The target is Jumonji domain containing 8 from Neognathae, possibly a single domain of it: MEQLNGAVAFGIAGSGSGVPFHWHGPGYSEVIFGRKRWFLYPPDKTPHFHPNETTLAWLHHTYPALPLAERPLECTLRPGEVLYFPDRWWHATLNLDTSVFISTFLG

The starting design is a 79-residue minibinder: DEKEKAKEIIKEDLKIAPSLFFQLVDLVQSENMDEEEFESIADELLKYQPRIARIAKKHGIKLDEPQEKGILQFHVDFR

Backbone model:
Amino acid sequence: MEQLNGAVAFGIAGSGSGVPFHWHGPGYSEVIFGRKRWFLYPPDKTPHFHPNETTLAWLHHTYPALPLAERPLECTLRPGEVLYFPDRWWHATLNLDTSVFISTFLG
Amino acid sequence: DEKEKAKEIIKEDLKIAPSLFFQLVDLVQSENMDEEEFESIADELLKYQPRIARIAKKHGIKLDEPQEKGILQFHVDFR
């Protein structure tokens, strides 16, 4: 846990679930079923979010009020695609479907 | 005592769920995925998370953040 290099996380989550904004070392993420929306900021651009909000609540209440310059990078990850998150990049996720996922952490 | 029993139940759930997860992975990667079978296994897997969350809350057991957020997640360390 403390050392993430070479670690793999895998699992399943229902539609509407997600992990709020956080950052860690670099890695890759994949879905093998479903669709997962990602919201990203570079390390020097701290997202505006409330730590106790779900990603869905943030998307509903905070995201619409963001100035355009403060909007995140976004992409929807689908099977057959890989998302690389660089070191210390902020990211939050929202599962658009029941999603089966695998992430590999490079440390 | 009761807290330690609850931790053991959670630990057992987390041992069983990976085998179901790998069955689901095999199914998703098959050429002729049976949608009913997928939904049955996925529904079973998704029941583990709320059960674990309820037990943990009742006994004051802290979970990692994905599970706190309703995501059933497992970790494997290859090092």
């Amino acid at each position: 846990m403390e050392q993430l290099n070479g670690a793999v996380a895998f699992g399943i989550a229902g539609s509407g679930s997600g992990v709020p904004f956080h950052w860690h070392g670099p890695g890759y993420s994949e879905v093998i079923f479903g669709r997962k929306r990602w919201f990203l900021y570079p390390p020097d651009k701290t997202p505006h979010f409330h730590p106790n909000e779900t990603t869905l609540a943030w998307l509903h209440h905070t995201y619409p009020a963001l100035p355009l310059a403060e909007r995140p990078l976004e992409c929807t990850l689908r099977p057959g695609e890989v998302l690389y998150f660089p070191d210390r990049w902020w990211h939050a996720t929202l599962n658009l479907d029941t999603s089966v996922f695998i992430s590999t952490f490079l440390g | 005592d009761e807290k330690e029993k609850a931790k053991e139940i959670i630990k057992e759930d987390l041992k069983i769920a990976p085998s179901l997860f790998f069955q689901l992975v095999d199914l998703v990667q098959s050429e002729n995925m049976d949608e009913e079978e997928f939904e049955s296994i996925a529904d079973e897997l998704l029941k583990y998370q709320p059960r674990i969350a309820r037990i943990a809350k009742k006994h004051g057991i802290k979970l990692d953040e994905p599970q706190e957020k309703g995501i059933l997640q497992f970790h494997v360390d290859f090092r």

The site is a largely nonpolar stretch of β-sheet. A binder strand pairs with the backbone of target Val8, Phe10 and Ile12, while two binder helices cover target Phe10, Ile12, Ile32 and Phe33. All structures and binding effects here are computed, not measured. Each step makes substitutions in the baseline, the best binder so far.

Step 1, Q73L/F78K, replaces Gln73, which lies against target Ala9 and Phe101, and Phe78, which meets target Val8. Introduced into this binder, the pair is a predicted setback for binding. No reliable pose emerges; lysine may be a poor substitute for a ring against valine.

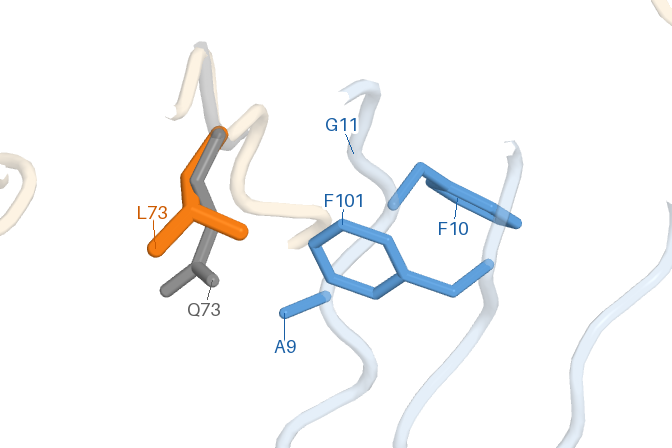
Q73L, with the old side chain gray, the new one orange, and target Ala9, Phe10, Gly11 and Phe101 blue. These views use one predicted model apiece and draw its polar contacts as dashes; the discussion ignores those that don't recur across predictions.

Step 2, F22T/L46N, alters both helices, where Phe22 touches target Phe10 and Leu46 touches target Ile12 and Ala13. The model expects binding to fall. It cannot place the binder with confidence, perhaps because polar side chains cover this greasy surface poorly.

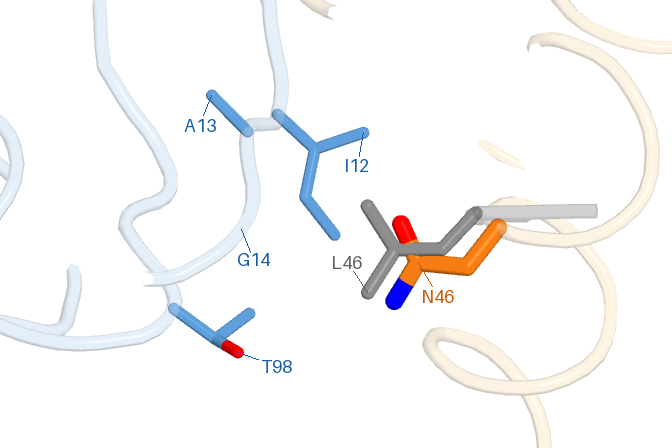
L46N beside target Ile12, Ala13, Gly14 and Thr98.

Step 3, V25A/L45M, changes helix residues resting on target Ile32 and Ile12, respectively. The predicted affinity trails that of the baseline. The pose is uncertain, but both replacements are nonpolar, suggesting that size and shape also matter.

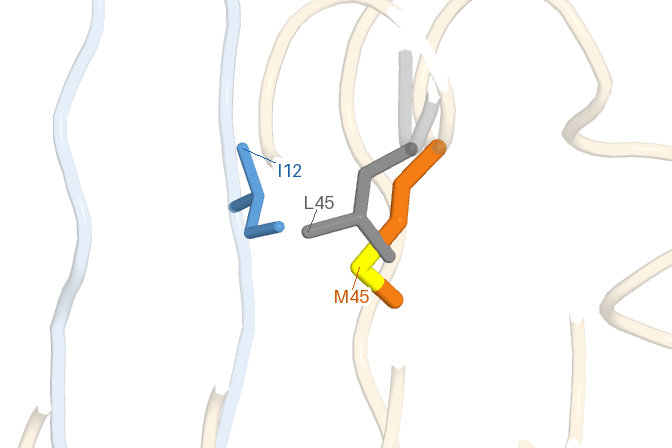
L45M beside target Ile12.

Step 4, F21L/F74R, removes two rings from target Phe10. Binder Phe21 also reaches target Gly11 and Val100, and binder Phe74 joins the strand pairing. The change is a modelled setback, so the starting design remains the baseline. Without a dependable pose, lost aromatic packing and added charge are only plausible causes.

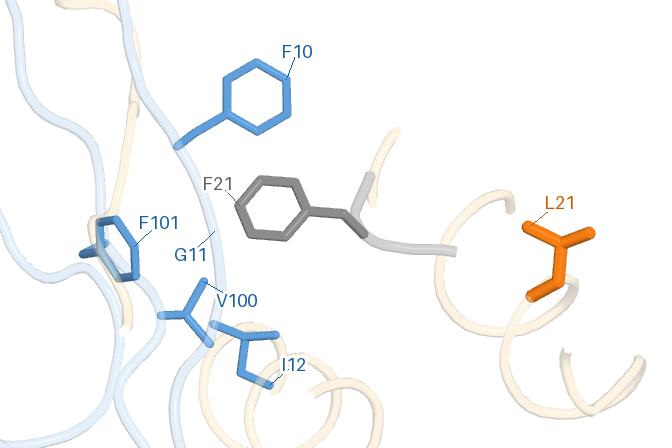
F21L among target Phe10, Gly11, Val100 and Phe101.

Step 5, P18K/E65L, replaces Pro18 in the first helix, which has no lasting target contact, and loop residue Glu65, which grazes target Pro20. The model expects binding to rise sharply, and this becomes the baseline. Lys18 lies against target Phe10, while Leu65 finds no steady partner. Among other shifts, binder Gly70 gains a backbone hydrogen bond with target Gly14, and binder Phe22, Phe38 and Leu45 lose contacts. Removing proline may let the helix settle differently, though neither substitution is tested alone.

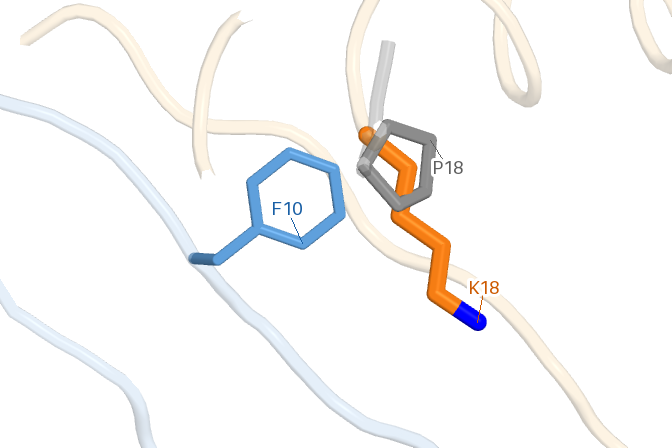
P18K beside target Phe10.

Step 6, V25A/E68L, changes Val25, on target Ile32, and loop residue Glu68, on target Val19 and Pro20. The computed affinity falls short of the baseline's. Ala25 still reaches Ile32, while Leu68 keeps only Val19. Both variants carrying V25A fare worse, hinting that alanine is too small there.

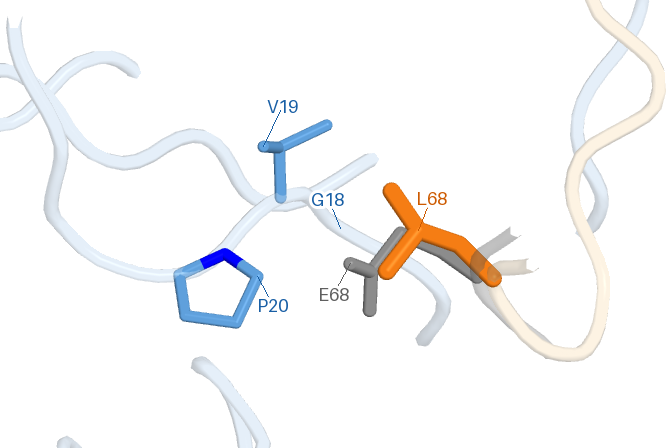
E68L near target Gly18, Val19 and Pro20.

Step 7, I71V/V76I, adjusts the strand. Ile71 touches target Ala13, Ser17, Gly18 and Phe101; Val76 pairs with target Val8 and leans on Phe10. The result is a predicted improvement, and both substitutions are carried forward. Val71 gives up Phe101, Ile76 keeps its predecessor's contacts, and the binder's Gly70 backbone gains a hydrogen bond to target Ser17. A smaller residue at 71 may let the adjoining loop sit closer.

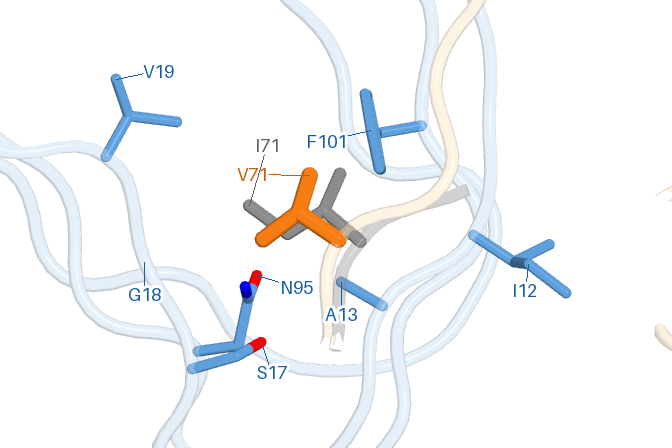
I71V among target Ala13, Ser17, Gly18 and Phe101.

Step 8, K69S/V71L, replaces loop residue Lys69, which brushes target Ser17, and Val71, seated against target Ala13, Ser17 and Gly18. The model expects binding to fall steeply. No trustworthy pose is found; leucine lacks valine's β-branching and may suit this strand position less well.

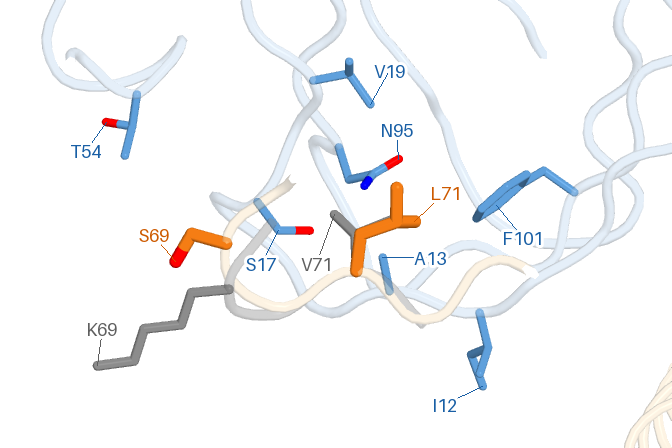
K69S/V71L with target Ala13, Ser17, Val19 and Phe101.

Step 9, L24F/F74H, changes helix residue Leu24, in slight contact with target Ile12, and Phe74, which both pairs with and lies against target Phe10. The predicted affinity trails the baseline's by a wide margin. The placement is unresolved. Histidine may be too polar here, or the new ring at 24 too bulky.

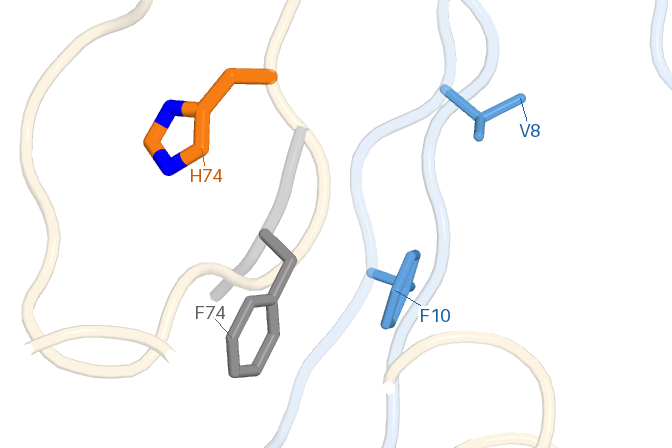
F74H beside target Val8 and Phe10.

Step 10, L14I/R79K, alters helix residue Leu14, which skims target Phe10, and terminal Arg79, now without a steady partner. The pair is a computed setback. Neither new residue holds a target contact. Elsewhere, the binder's second helix gains contacts while its first loses some, including Ala17 with target Phe10. This trade does not clearly explain the result.

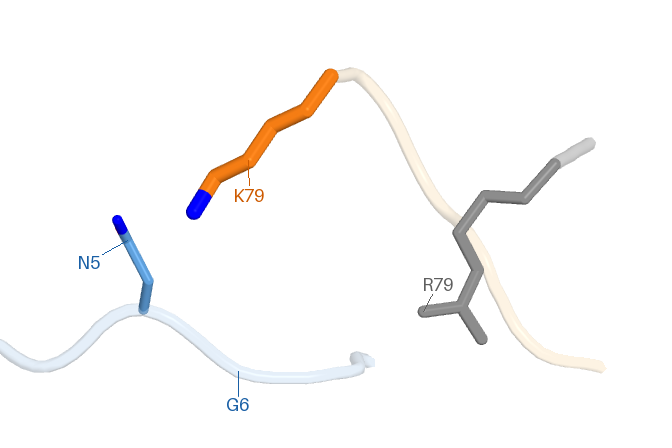
R79K near target Asn5 and Gly6.

Step 11, G70A/L72Q, replaces Gly70, hydrogen-bonded to target Gly14 and Ser17, and Leu72, which meets target Ile12 through both backbone and side chain. Binding is expected to drop sharply. The model settles on no convincing pose. Alanine may strain the loop, and glutamine may be too polar for Ile12.

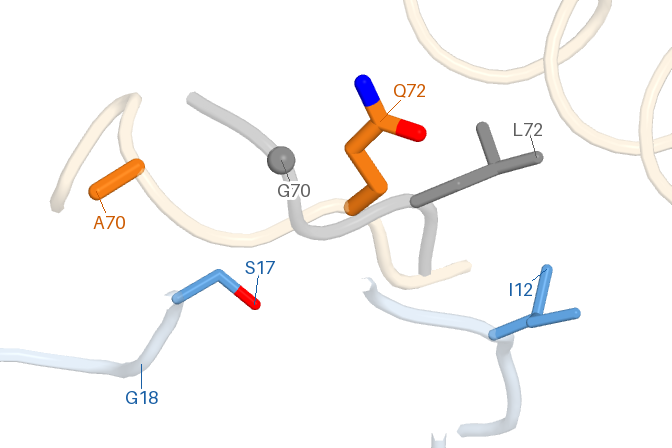
G70A/L72Q with target Ile12, Ser17 and Gly18.

Step 12, K18E/Q73D, puts acids in place of Lys18, on target Phe10, and Gln73, on target Phe101. The modelled affinity lies far below the baseline's. The binder shifts: Glu18 still meets Phe10, Asp73 only grazes target Val8 and Ala9, and Ile76 loses its pairing and packing. Binder Gly70 also releases target Ser17. Carboxylates are probably costly to bury on this nonpolar sheet.

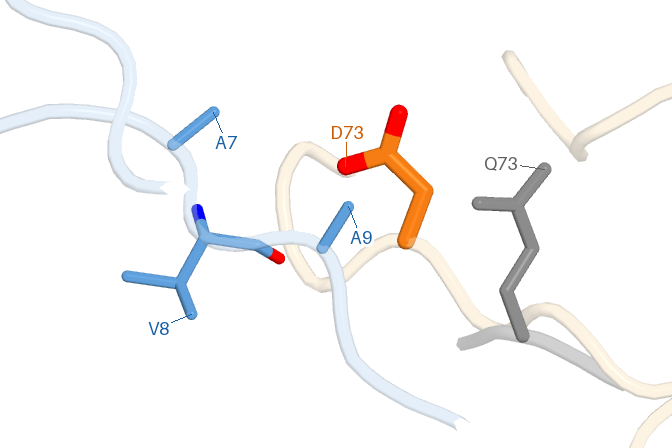
Q73D beside target Ala7, Val8 and Ala9.

Step 13, A17W/L72Y, enlarges helix residue Ala17, on target Phe10, and Leu72, paired with target Ile12. Introduced together, they are a large predicted setback. There is no reliable pose to inspect, but either ring could crowd the interface.

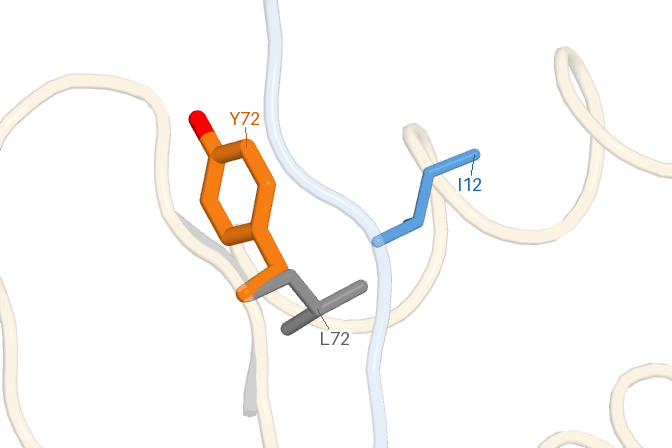
L72Y beside target Ile12.

Step 14, G70M/V71I, changes Gly70, bonded to target Gly14 and Ser17, and Val71, against target Ala13, Ser17 and Gly18. The model expects binding to fall a long way and leaves the pose in doubt. Since an earlier baseline accommodates Ile71, suspicion falls mainly on losing the glycine.

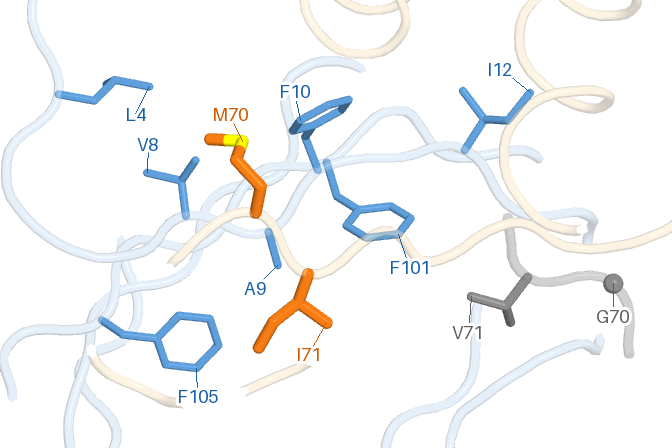
G70M/V71I with target Val8, Phe10, Ile12 and Phe101.

Step 15, I76V/F78I, trims Ile76, which pairs with target Val8 and touches Phe10, and Phe78, which covers target Leu4 and Val8. The predicted affinity trails far behind the baseline's. Neither replacement stays in contact with the target, suggesting that this end of the strand needs nonpolar bulk to hold it down.

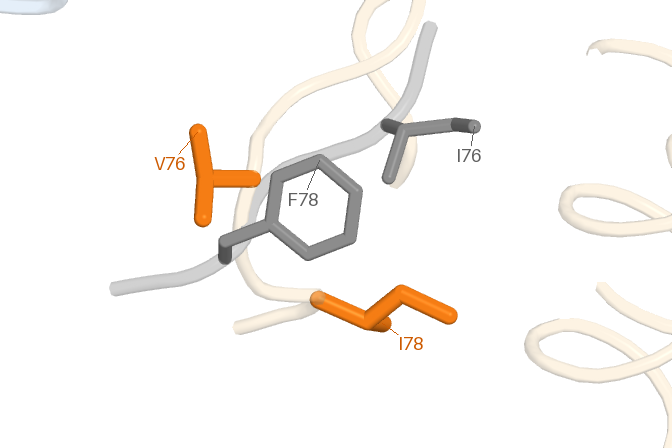
I76V/F78I on the binder.

Step 16, K18Y/E68A, replaces Lys18, on target Phe10, and Glu68, on target Val19 and Pro20. The pair is a large predicted improvement and becomes the baseline. Tyr18 keeps Phe10 and Ala68 keeps Val19. Binder Phe22 now reaches target Ile102, and binder Phe78 extends the backbone pairing to target Gly6. An aromatic ring plausibly suits Phe10 better than either charged side chain tried at 18, though Ala68 may share the credit.

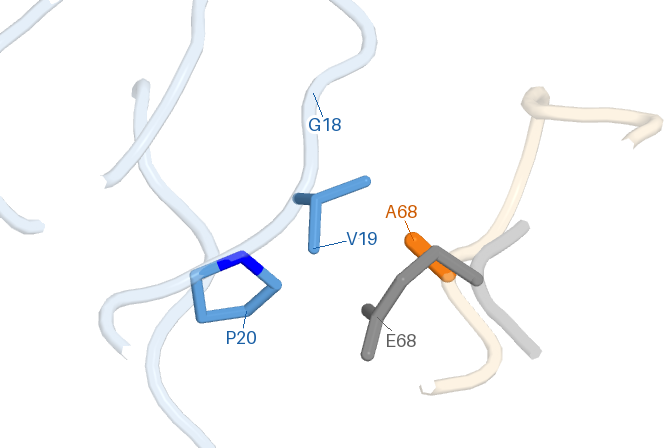
E68A near target Gly18, Val19 and Pro20.

The best design overall carries P18Y/E65L/E68A/I71V/V76I. Its interface is confidently modelled, and it is predicted to bind far better than the start: DEKEKAKEIIKEDLKIAYSLFFQLVDLVQSENMDEEEFESIADELLKYQPRIARIAKKHGIKLDLPQAKGVLQFHIDFR

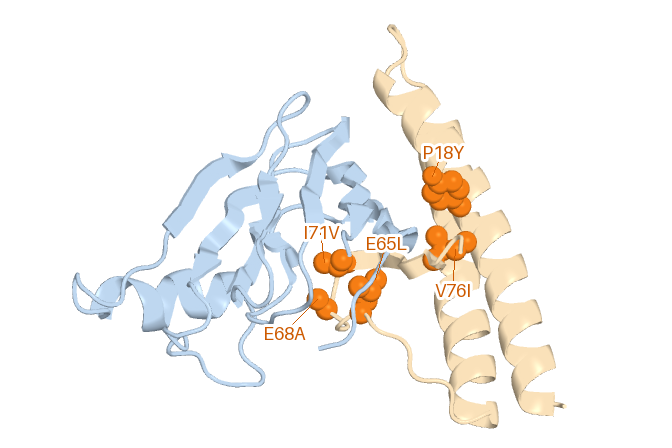
The final complex, with the target pale blue, the binder pale orange, and side chains that differ from the start as orange spheres.

The predictions favor a binder whose positions 70, 72, 74, 76 and 78 pair with the backbone of target Gly14, Ile12, Phe10, Val8 and Gly6. Along that stretch they favor glycine at 70, compact valine at 71, and substantial nonpolar side chains: Leu72, Phe74, Ile76 and Phe78. In the first helix, they favor small Ala17 and aromatic Tyr18 and Phe21 around target Phe10, with Phe22 on target Ile102 and Val25 on target Ile32. Because substitutions come in pairs, each preference is an inference. With that caution, the predictions argue against replacing Gly70, putting polar or charged residues on the strand's nonpolar contacts, placing acids at 18 and 73, adding large rings at 17 and 72, or shrinking 76 and 78 together.